# Recognition of a bacterial exonuclease by a helical minibinder

The target was an exonuclease from the bacterial candidate phyla, possibly a single domain of a larger protein. Its partner was a 69-residue, three-helix minibinder. All structures and effects on binding described here were computed, and none was tested by experiment.

Target sequence: MSLFLDIETDFHQNITVLGFYSESTGFQQIVGRDITKARISRLLPKPIIKDPGEAAGPNLRGLYTFNGHCFDLPVIRKRLGLDLREKYDSIDLRYLCKKQGLAGGQKAIEKMLGIGRDLPDMDGRDALYLWHNYIEYGSIGSLNTLLAYNQEDVMNMVRIKEIVEKMSNAIKPYQVYVV

Starting binder sequence: MVDLDRYDPEERKIVEAFLREMAEEYGLVPPGSPMEDVLEEFKDFDPDDQKSLSNYVQVKREEEARRRQ

Structure prediction before any mutation:
Amino acid sequence: MSLFLDIETDFHQNITVLGFYSESTGFQQIVGRDITKARISRLLPKPIIKDPGEAAGPNLRGLYTFNGHCFDLPVIRKRLGLDLREKYDSIDLRYLCKKQGLAGGQKAIEKMLGIGRDLPDMDGRDALYLWHNYIEYGSIGSLNTLLAYNQEDVMNMVRIKEIVEKMSNAIKPYQVYVV
Amino acid sequence: MVDLDRYDPEERKIVEAFLREMAEEYGLVPPGSPMEDVLEEFKDFDPDDQKSLSNYVQVKREEEARRRQ
Repeated sequence: MSLFLDIETDFHQNITVLGFYSESTGFQQIVGRDITKARISRLLPKPIIKDPGEAAGPNLRGLYTFNGHCFDLPVIRKRLGLDLREKYDSIDLRYLCKKQGLAGGQKAIEKMLGIGRDLPDMDGRDALYLWHNYIEYGSIGSLNTLLAYNQEDVMNMVRIKEIVEKMSNAIKPYQVYVV
Repeated sequence: MVDLDRYDPEERKIVEAFLREMAEEYGLVPPGSPMEDVLEEFKDFDPDDQKSLSNYVQVKREEEARRRQ
């Protein structure tokens, strides 16, 4: 019952790509001018909220981002007027990983965890350039590469979340080690 | 690492509040830890982290400015 989300932006911090994944929706991606509050609100899986006093049932749906508490979610709030951090149980994988001793950016953590990438040499700066090439020169290849990069960031977070939450349930190395 | 010298005093308050929130919420430091201990937890921040943090500061400054009008 988790939602994973990643955005790309241009040089003016306009949102160029918004990709998300959940078990119920699969992977979906919204590009350019289609990225609106109304469309995002309609397409995202609902936060699961039970009436007060219900004894059991699912909590709020987890919203997973990487570095999203300082970047993705503030940008979405500023550009779309949509406060996803307030609507979901928001979890920033950067700090969840850091708690487990996994430092660095998403790609560094992926390497530590043995998660492969099709686009290993690409970063957020390259993503800015790809959108620019698409807009200024009509490069469809640049757009397709940017979309693949965004999808890879989203789908790799699924793997990171699974691994790192299993680590958080294990006995910590500096306490007691039971074999 | 976090470069606090790039921020004015009001911006530094925003940065320190964010870093404390993340450090305490995710259990990286005990609640109420000195800011120097909080900052030590983020010494691994790279240039991309600095950029994201600067973006966050800008968003928070704009929100505060609207509230004061």

The site on the target was largely helical and rich in positive charge. One stretch presented His69, Cys70, Phe71, Pro74 and Val75, followed by the basic Arg77, Lys78 and Arg79. Another placed Tyr95 and Leu96 among Arg94, Lys98 and Lys99. Arg85, a strand spanning Ser90 to Asp92, and loop residues including Gln13, Asn67 and Gly104 also lined the site.

Each candidate was made by mutating the reference, the best binder so far, and was compared with it. The starting design was the first reference.

## 1. Y26L and D48V

The first candidate combined Y26L in helix 1 with D48V in helix 3 and was predicted to bind much more weakly. Binder Tyr26 had rested against target Tyr95 and Leu96 while hydrogen bonding to the backbone of Asp92, whereas binder Asp48 had no consistent partner. Leucine lacks both the ring and the hydroxyl of tyrosine, making Y26L the likelier cause. The candidate could not be placed reliably on the target, however, so its new contacts were unknown.

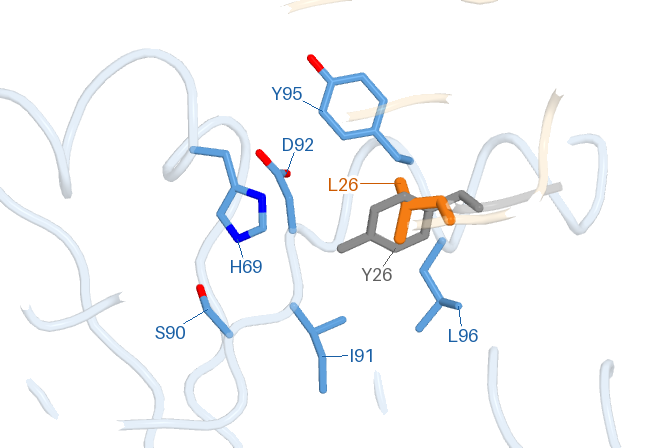
Y26L is shown with the old side chain in gray, the new one in orange, and target residues, including Asp92, Tyr95 and Leu96, in blue. These views use one predicted model apiece and draw its polar contacts as dashes; a bond that most other predictions lack is treated as absent in the text.

## 2. E41A and D48W

Pairing E41A in helix 2 with D48W in helix 3 gave a predicted loss. Binder residue 41 hydrogen bonded to target Lys98 through its backbone, so alanine preserved the bond, though it removed a negative charge near a basic patch. The binder's bulky new Trp48 only grazed target Asn67, and its Tyr26 gained packing against target Asp92. These contacts did not readily explain the loss.

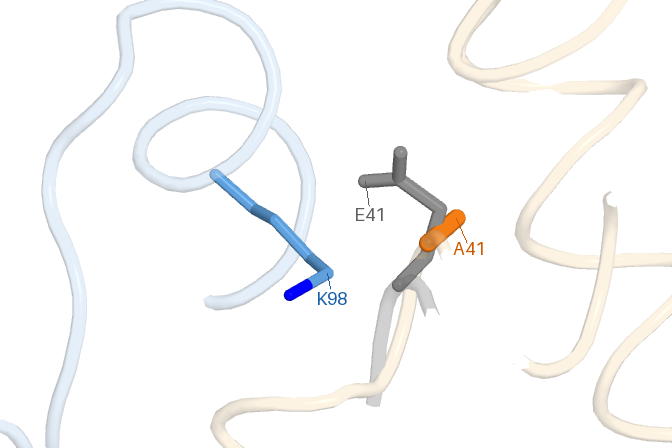
E41A is shown beside target Lys98.

## 3. F18M and E62L

With F18M in helix 1 and E62L in helix 3, the candidate was a far poorer predicted binder. In the reference, binder Phe18 lay against target His69, Cys70 and Tyr95, and binder Glu62 formed a salt bridge with target Lys78. Methionine replaced a flat ring with a flexible chain, and leucine offered no charge to pair with the lysine. Either mutation could have been costly, and no dependable bound arrangement emerged to distinguish them.

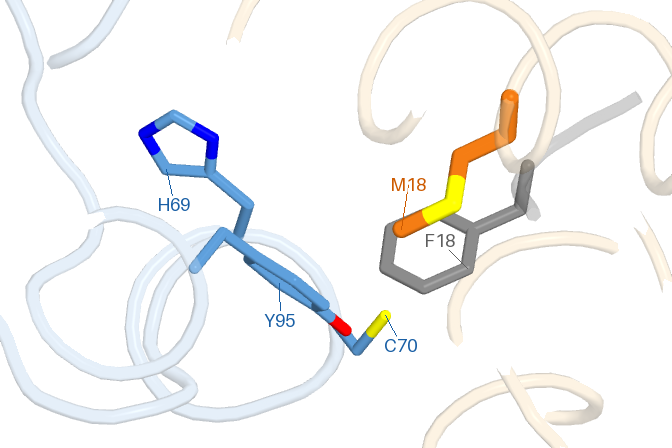
F18M is shown among target His69, Cys70 and Tyr95.

## 4. L28F, Y56H and V59R

The loop mutation L28F, together with Y56H and V59R in helix 3, was predicted to impair binding severely. Some contacts nevertheless grew. Binder Phe28 added target Tyr95 to the leucine's partners, Lys98 and Lys99. Binder Arg59 kept the valine's packing against target Pro74 and Lys78, reached Val75, and hydrogen bonded to Gln13 and the backbone of Cys70.

Binder His56, however, retained only target Cys70, giving up the tyrosine's contact with Pro74. Arg59 also brought positive charge to a basic surface, and binder Arg66 now lay near target Lys78. Lost packing and repulsion may have outweighed the additions.

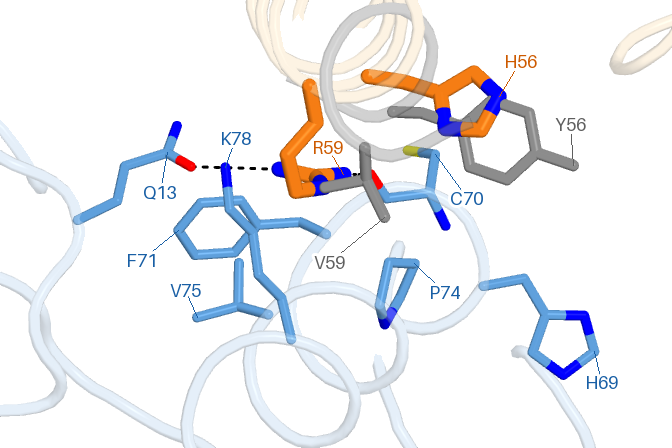
V59R and Y56H are shown with target residues including Gln13, Cys70, Pro74 and Lys78.

## 5. E41D, F45I and E63Q

A large predicted loss followed from E41D in helix 2, F45I in the next loop and E63Q in helix 3. Binder Asp41 kept the backbone hydrogen bond to target Lys98 and added a salt bridge to it. But binder Ile45 lost the phenylalanine's packing against target Arg94, and binder Gln63 only brushed target Arg77, where glutamate had formed a salt bridge. Aromatic rings and carboxylates both suit arginine, and their removal probably cost more than the new ion pair returned.

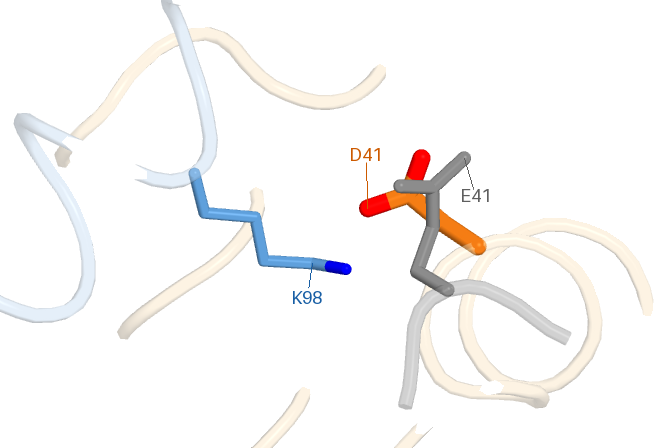
E41D is shown next to target Lys98.

## 6. Y26F and E63Y

The candidate carrying Y26F and E63Y was predicted to bind far more weakly. Phenylalanine kept the ring of binder Tyr26 but lacked the hydroxyl suited to bonding with the backbone of target Asp92. Tyrosine at binder position 63 removed the charge that had paired with target Arg77. The modelled complex was too uncertain to interpret, and the double mutation left the importance of the hydroxyl alone unresolved.

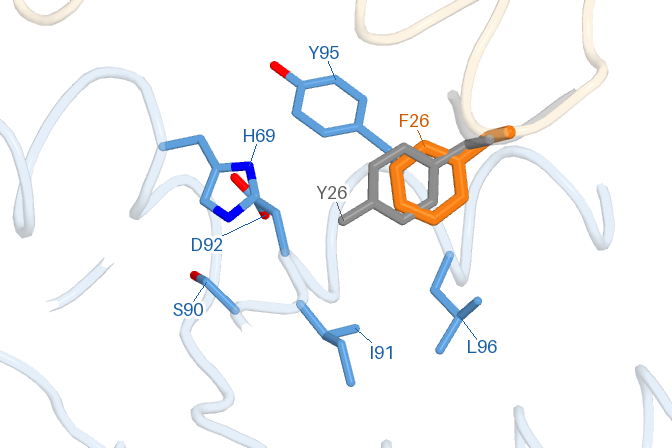
Y26F, laid onto the reference's pose, is shown with target residues including Asp92, Tyr95 and Leu96.

## 7. F18L, F42V and S52D

Mutating each helix in turn, with F18L, F42V and S52D, produced a much poorer predicted binder. Binder Leu18 held on to target Cys70 but lost His69 and Tyr95. Binder Val42 scarcely reached target Tyr95, whereas phenylalanine had packed against both Tyr95 and Lys98. The smaller side chains probably covered this surface less well.

Binder Ser52 had only skimmed the target, and aspartate there hydrogen bonded to target Asn67 and packed against it and Phe71. Binder Tyr26 and Leu53 also gained packing against target Asp92 and Cys70, respectively. These additions did not compensate, and the starting design remained the reference.

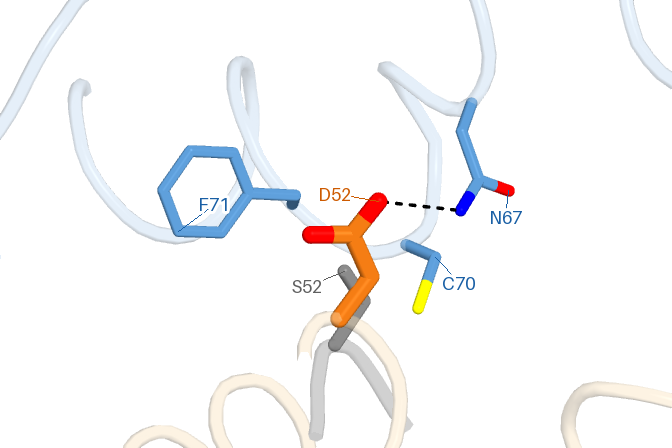
S52D is shown with target Asn67, Cys70 and Phe71.

## 8. E41Q and S52E

Together, E41Q in helix 2 and S52E in helix 3 were predicted to improve binding. Binder Glu52 replaced the serine's glancing contacts with a hydrogen bond to target Asn67 and packing against Phe71. Binder Gln41 kept the backbone bond to target Lys98, although binder Phe42 no longer packed against that lysine.

Glutamate offers a hydrogen bond acceptor on a short hydrocarbon stem, a plausible match for an amide beside an aromatic ring. Its contribution was not separated from that of E41Q. Both mutations were carried forward in the new reference.

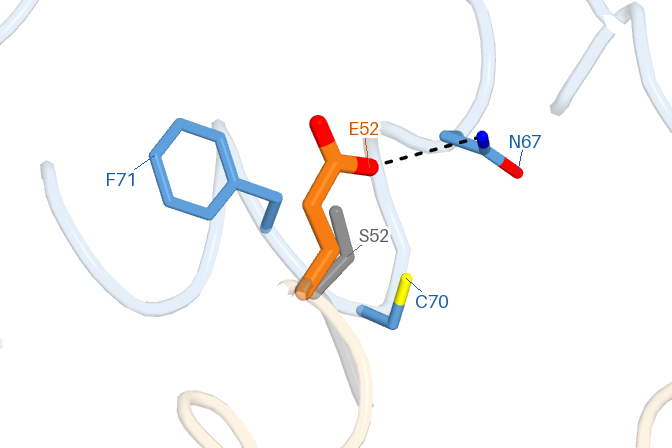
S52E is shown with target Asn67, Cys70 and Phe71.

## 9. G27K and N55L

Predicted binding was essentially unchanged by G27K, in the loop after helix 1, and N55L in helix 3. Binder Lys27 preserved the glycine's backbone hydrogen bond to target Lys99. Binder Leu55 gave up the asparagine's hydrogen bond to target Gln13 but packed against Gln13 and Val75 as well as Phe71. Elsewhere, binder Phe45 lost a contact with target Tyr95. Added nonpolar packing may have roughly balanced these losses, and neither mutation was kept.

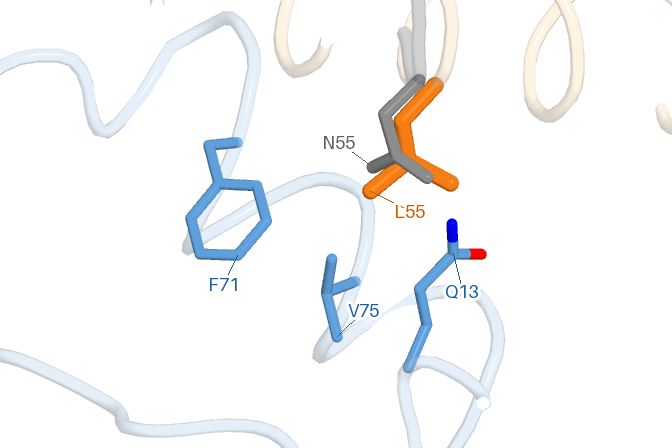
N55L is shown among target Gln13, Phe71 and Val75.

## 10. F18I, E21Q and N55Q

Combining F18I and E21Q in helix 1 with N55Q in helix 3 brought a large predicted loss. Isoleucine removed the binder ring that lay against target His69 and Cys70, and binder Gln21 lacked the charge for the salt bridge with target Arg85. N55Q lengthened the side chain that had bonded to target Gln13. With no trustworthy model of the complex, the blame could not be divided, although the result resembled earlier replacements of binder Phe18.

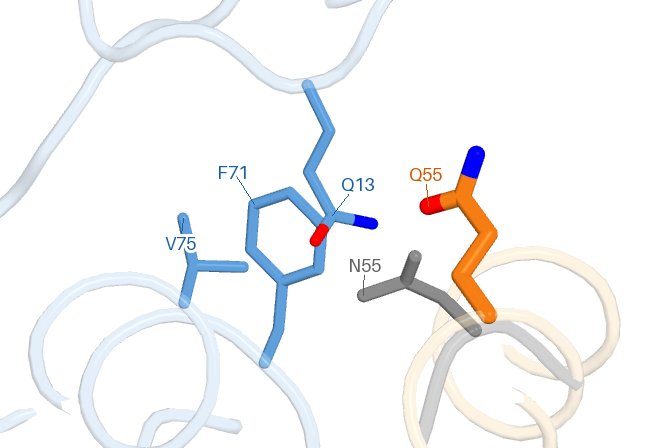
N55Q, superimposed on the reference's pose, is shown with target Gln13, Phe71 and Val75.

## 11. F18L and F45M

F18L and F45M were jointly predicted to impair binding greatly. In the reference, binder Phe18 met target His69 and Cys70, while binder Phe45 met target Arg94 and Tyr95. The candidate's own position on the target was uncertain. Since both replacements were hydrophobic, the result suggested that at least one of these positions depended on the size or flatness of a ring.

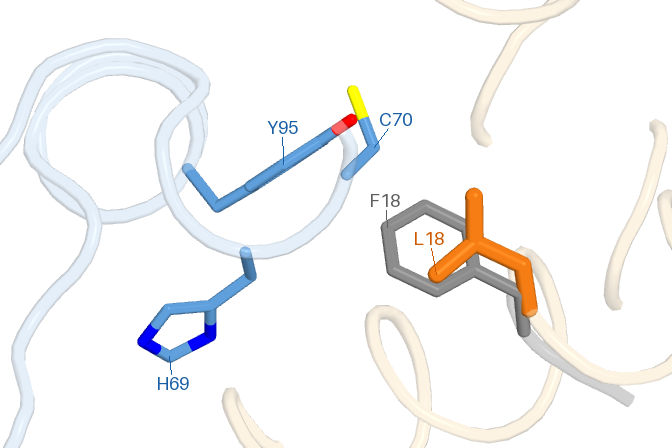
F18L is shown near target His69, Cys70 and Tyr95.

## 12. F42L, D44Q and F45Y

Clustered in helix 2 and the following loop, F42L, D44Q and F45Y made a far poorer predicted binder. Binder Asp44 had formed salt bridges with target Arg94 and Lys98, nestled against Ala103 and Gly104, and hydrogen bonded to the latter's backbone. Glutamine, longer and neutral, was unlikely to reproduce this arrangement. The flanking mutations removed one ring from beside target Tyr95 and added a hydroxyl to another. Any of these changes could have contributed, and no reliable binding geometry was found.

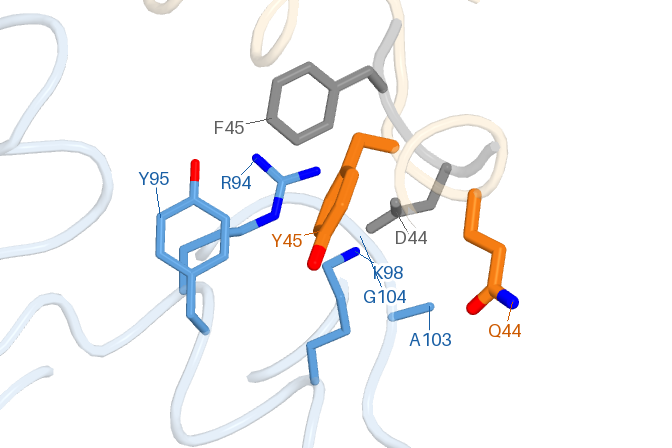
D44Q and F45Y, laid onto the reference's pose, are shown with target Arg94, Tyr95, Lys98, Ala103 and Gly104.

## 13. E25K, N55Y and V59I

The candidate with E25K in helix 1 and N55Y and V59I in helix 3 was predicted to bind more tightly. Binder Asn55 had bonded to target Gln13 and touched Phe71. Tyrosine instead packed against target Gln13 and Val75 and hydrogen bonded to Lys78 and Arg79. A ring with a polar tip plausibly suited this boundary between nonpolar and basic surface. Binder Ile59 kept the valine's contacts with target Pro74 and Lys78.

Binder Glu25 had made little contact with target Arg85 in the reference. Lysine there reached the backbone of target Ser90 with a hydrogen bond, at the price of a like charge near Arg85. Binder Phe45 also lost its packing against target Tyr95, and binder Asp49 its hydrogen bond to target Asn67. The gain could not be assigned to any one mutation, and all three passed into the new reference.

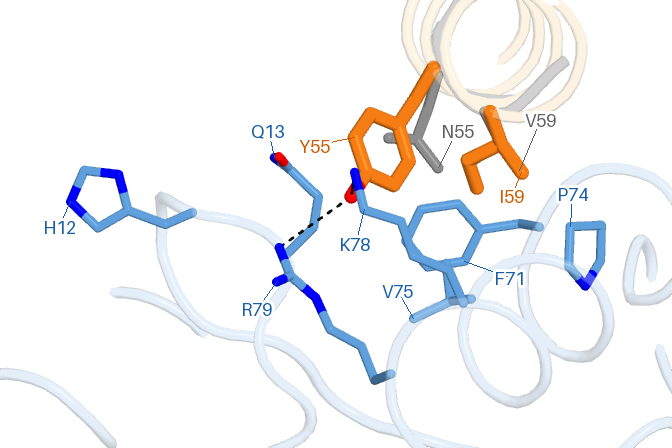
N55Y and V59I are shown with target residues including Gln13, Pro74, Val75, Lys78 and Arg79.

## 14. F45M and E52N

Introducing F45M and E52N led to a predicted loss. Binder Met45 made no lasting contact where phenylalanine had lain against target Arg94, and neighbouring Asp44 lost its packing against target Gly104. Binder Asn52 still touched target Phe71 but lacked the glutamate's hydrogen bond to Asn67. Each mutation removed a contact, so both may have contributed, and neither was retained.

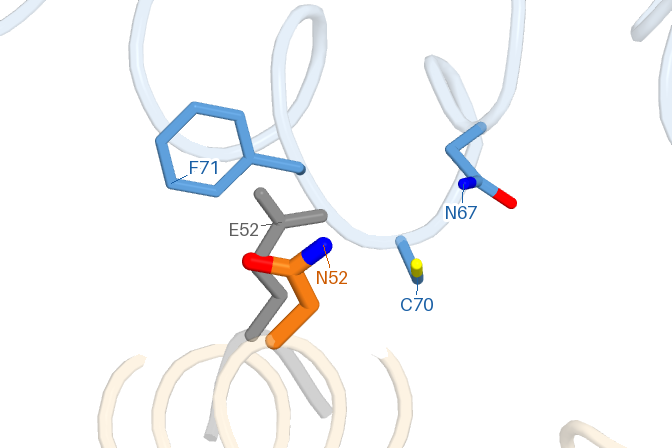
E52N is shown beside target Asn67, Cys70 and Phe71.

## 15. L28S and E52D

With L28S and E52D, the candidate was predicted to bind much more weakly. Binder Ser28 hardly reached target Lys98 and Lys99, whose long side chains had offered leucine a packing surface, and binder Gly27 lost its backbone bond to Lys99. The leucine may therefore have helped to seat this loop. Binder Asp52 kept its contact with target Phe71 but lost the bond to Asn67. Aspartate had made that bond in candidate 7, so its shorter reach was not a complete explanation.

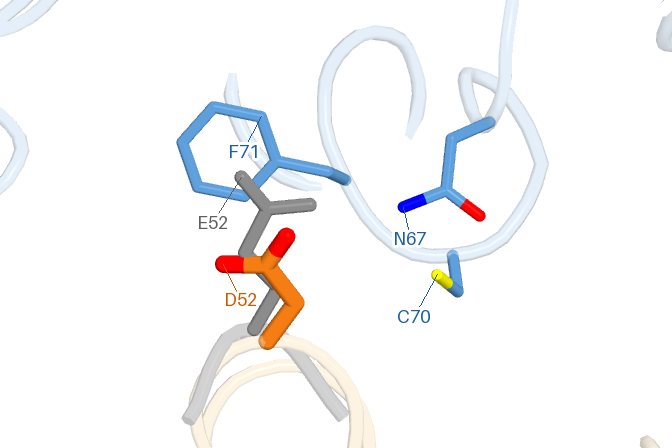
E52D is shown beside target Asn67, Cys70 and Phe71.

## The final design and the target's preferences

Candidate 13 was the best overall and a far better predicted binder than the starting design. It carried E25K, E41Q, S52E, N55Y and V59I, and its interface was modelled with confidence.

Final binder sequence: MVDLDRYDPEERKIVEAFLREMAEKYGLVPPGSPMEDVLEQFKDFDPDDQKELSYYVQIKREEEARRRQ

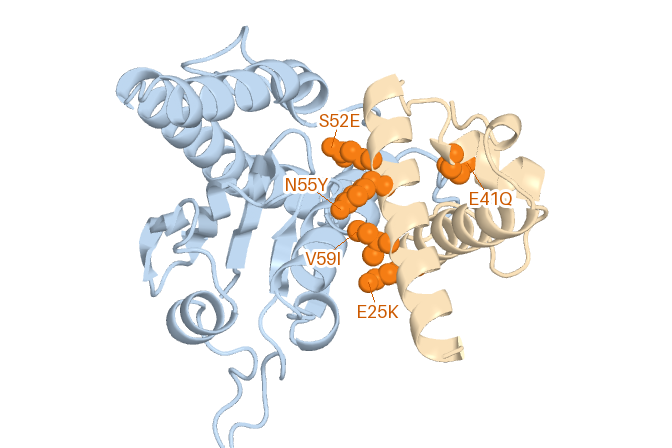
The whole final complex is shown with the target in pale blue, the binder in pale orange, and side chains that differ from the start as orange spheres.

Because every candidate carried several mutations, preferences at single positions remained inferences. The predictions favored keeping the binder's aromatic framework: Phe18 against target His69 and Cys70, Tyr26 and Phe42 around target Tyr95, Phe45 against target Arg94, and Tyr56 against target Cys70 and Pro74. Aliphatic side chains suited binder positions 28 and 59, where they lay against target lysines.

Around this framework, the predictions favored acidic residues at binder positions 21, 44, 62 and 63, facing the target's arginines and lysines. The gains came with longer side chains that combined packing and hydrogen bonding, notably binder Glu52 and Tyr55. Binder positions 27 and 41 bonded through their backbones and appeared less dependent on the side chain.

The predictions disfavored replacing the interface rings with aliphatic groups, neutralizing acids held in salt bridges, and shrinking binder Leu28. Extra contacts elsewhere did not rescue candidates that had given up the framework's aromatic packing.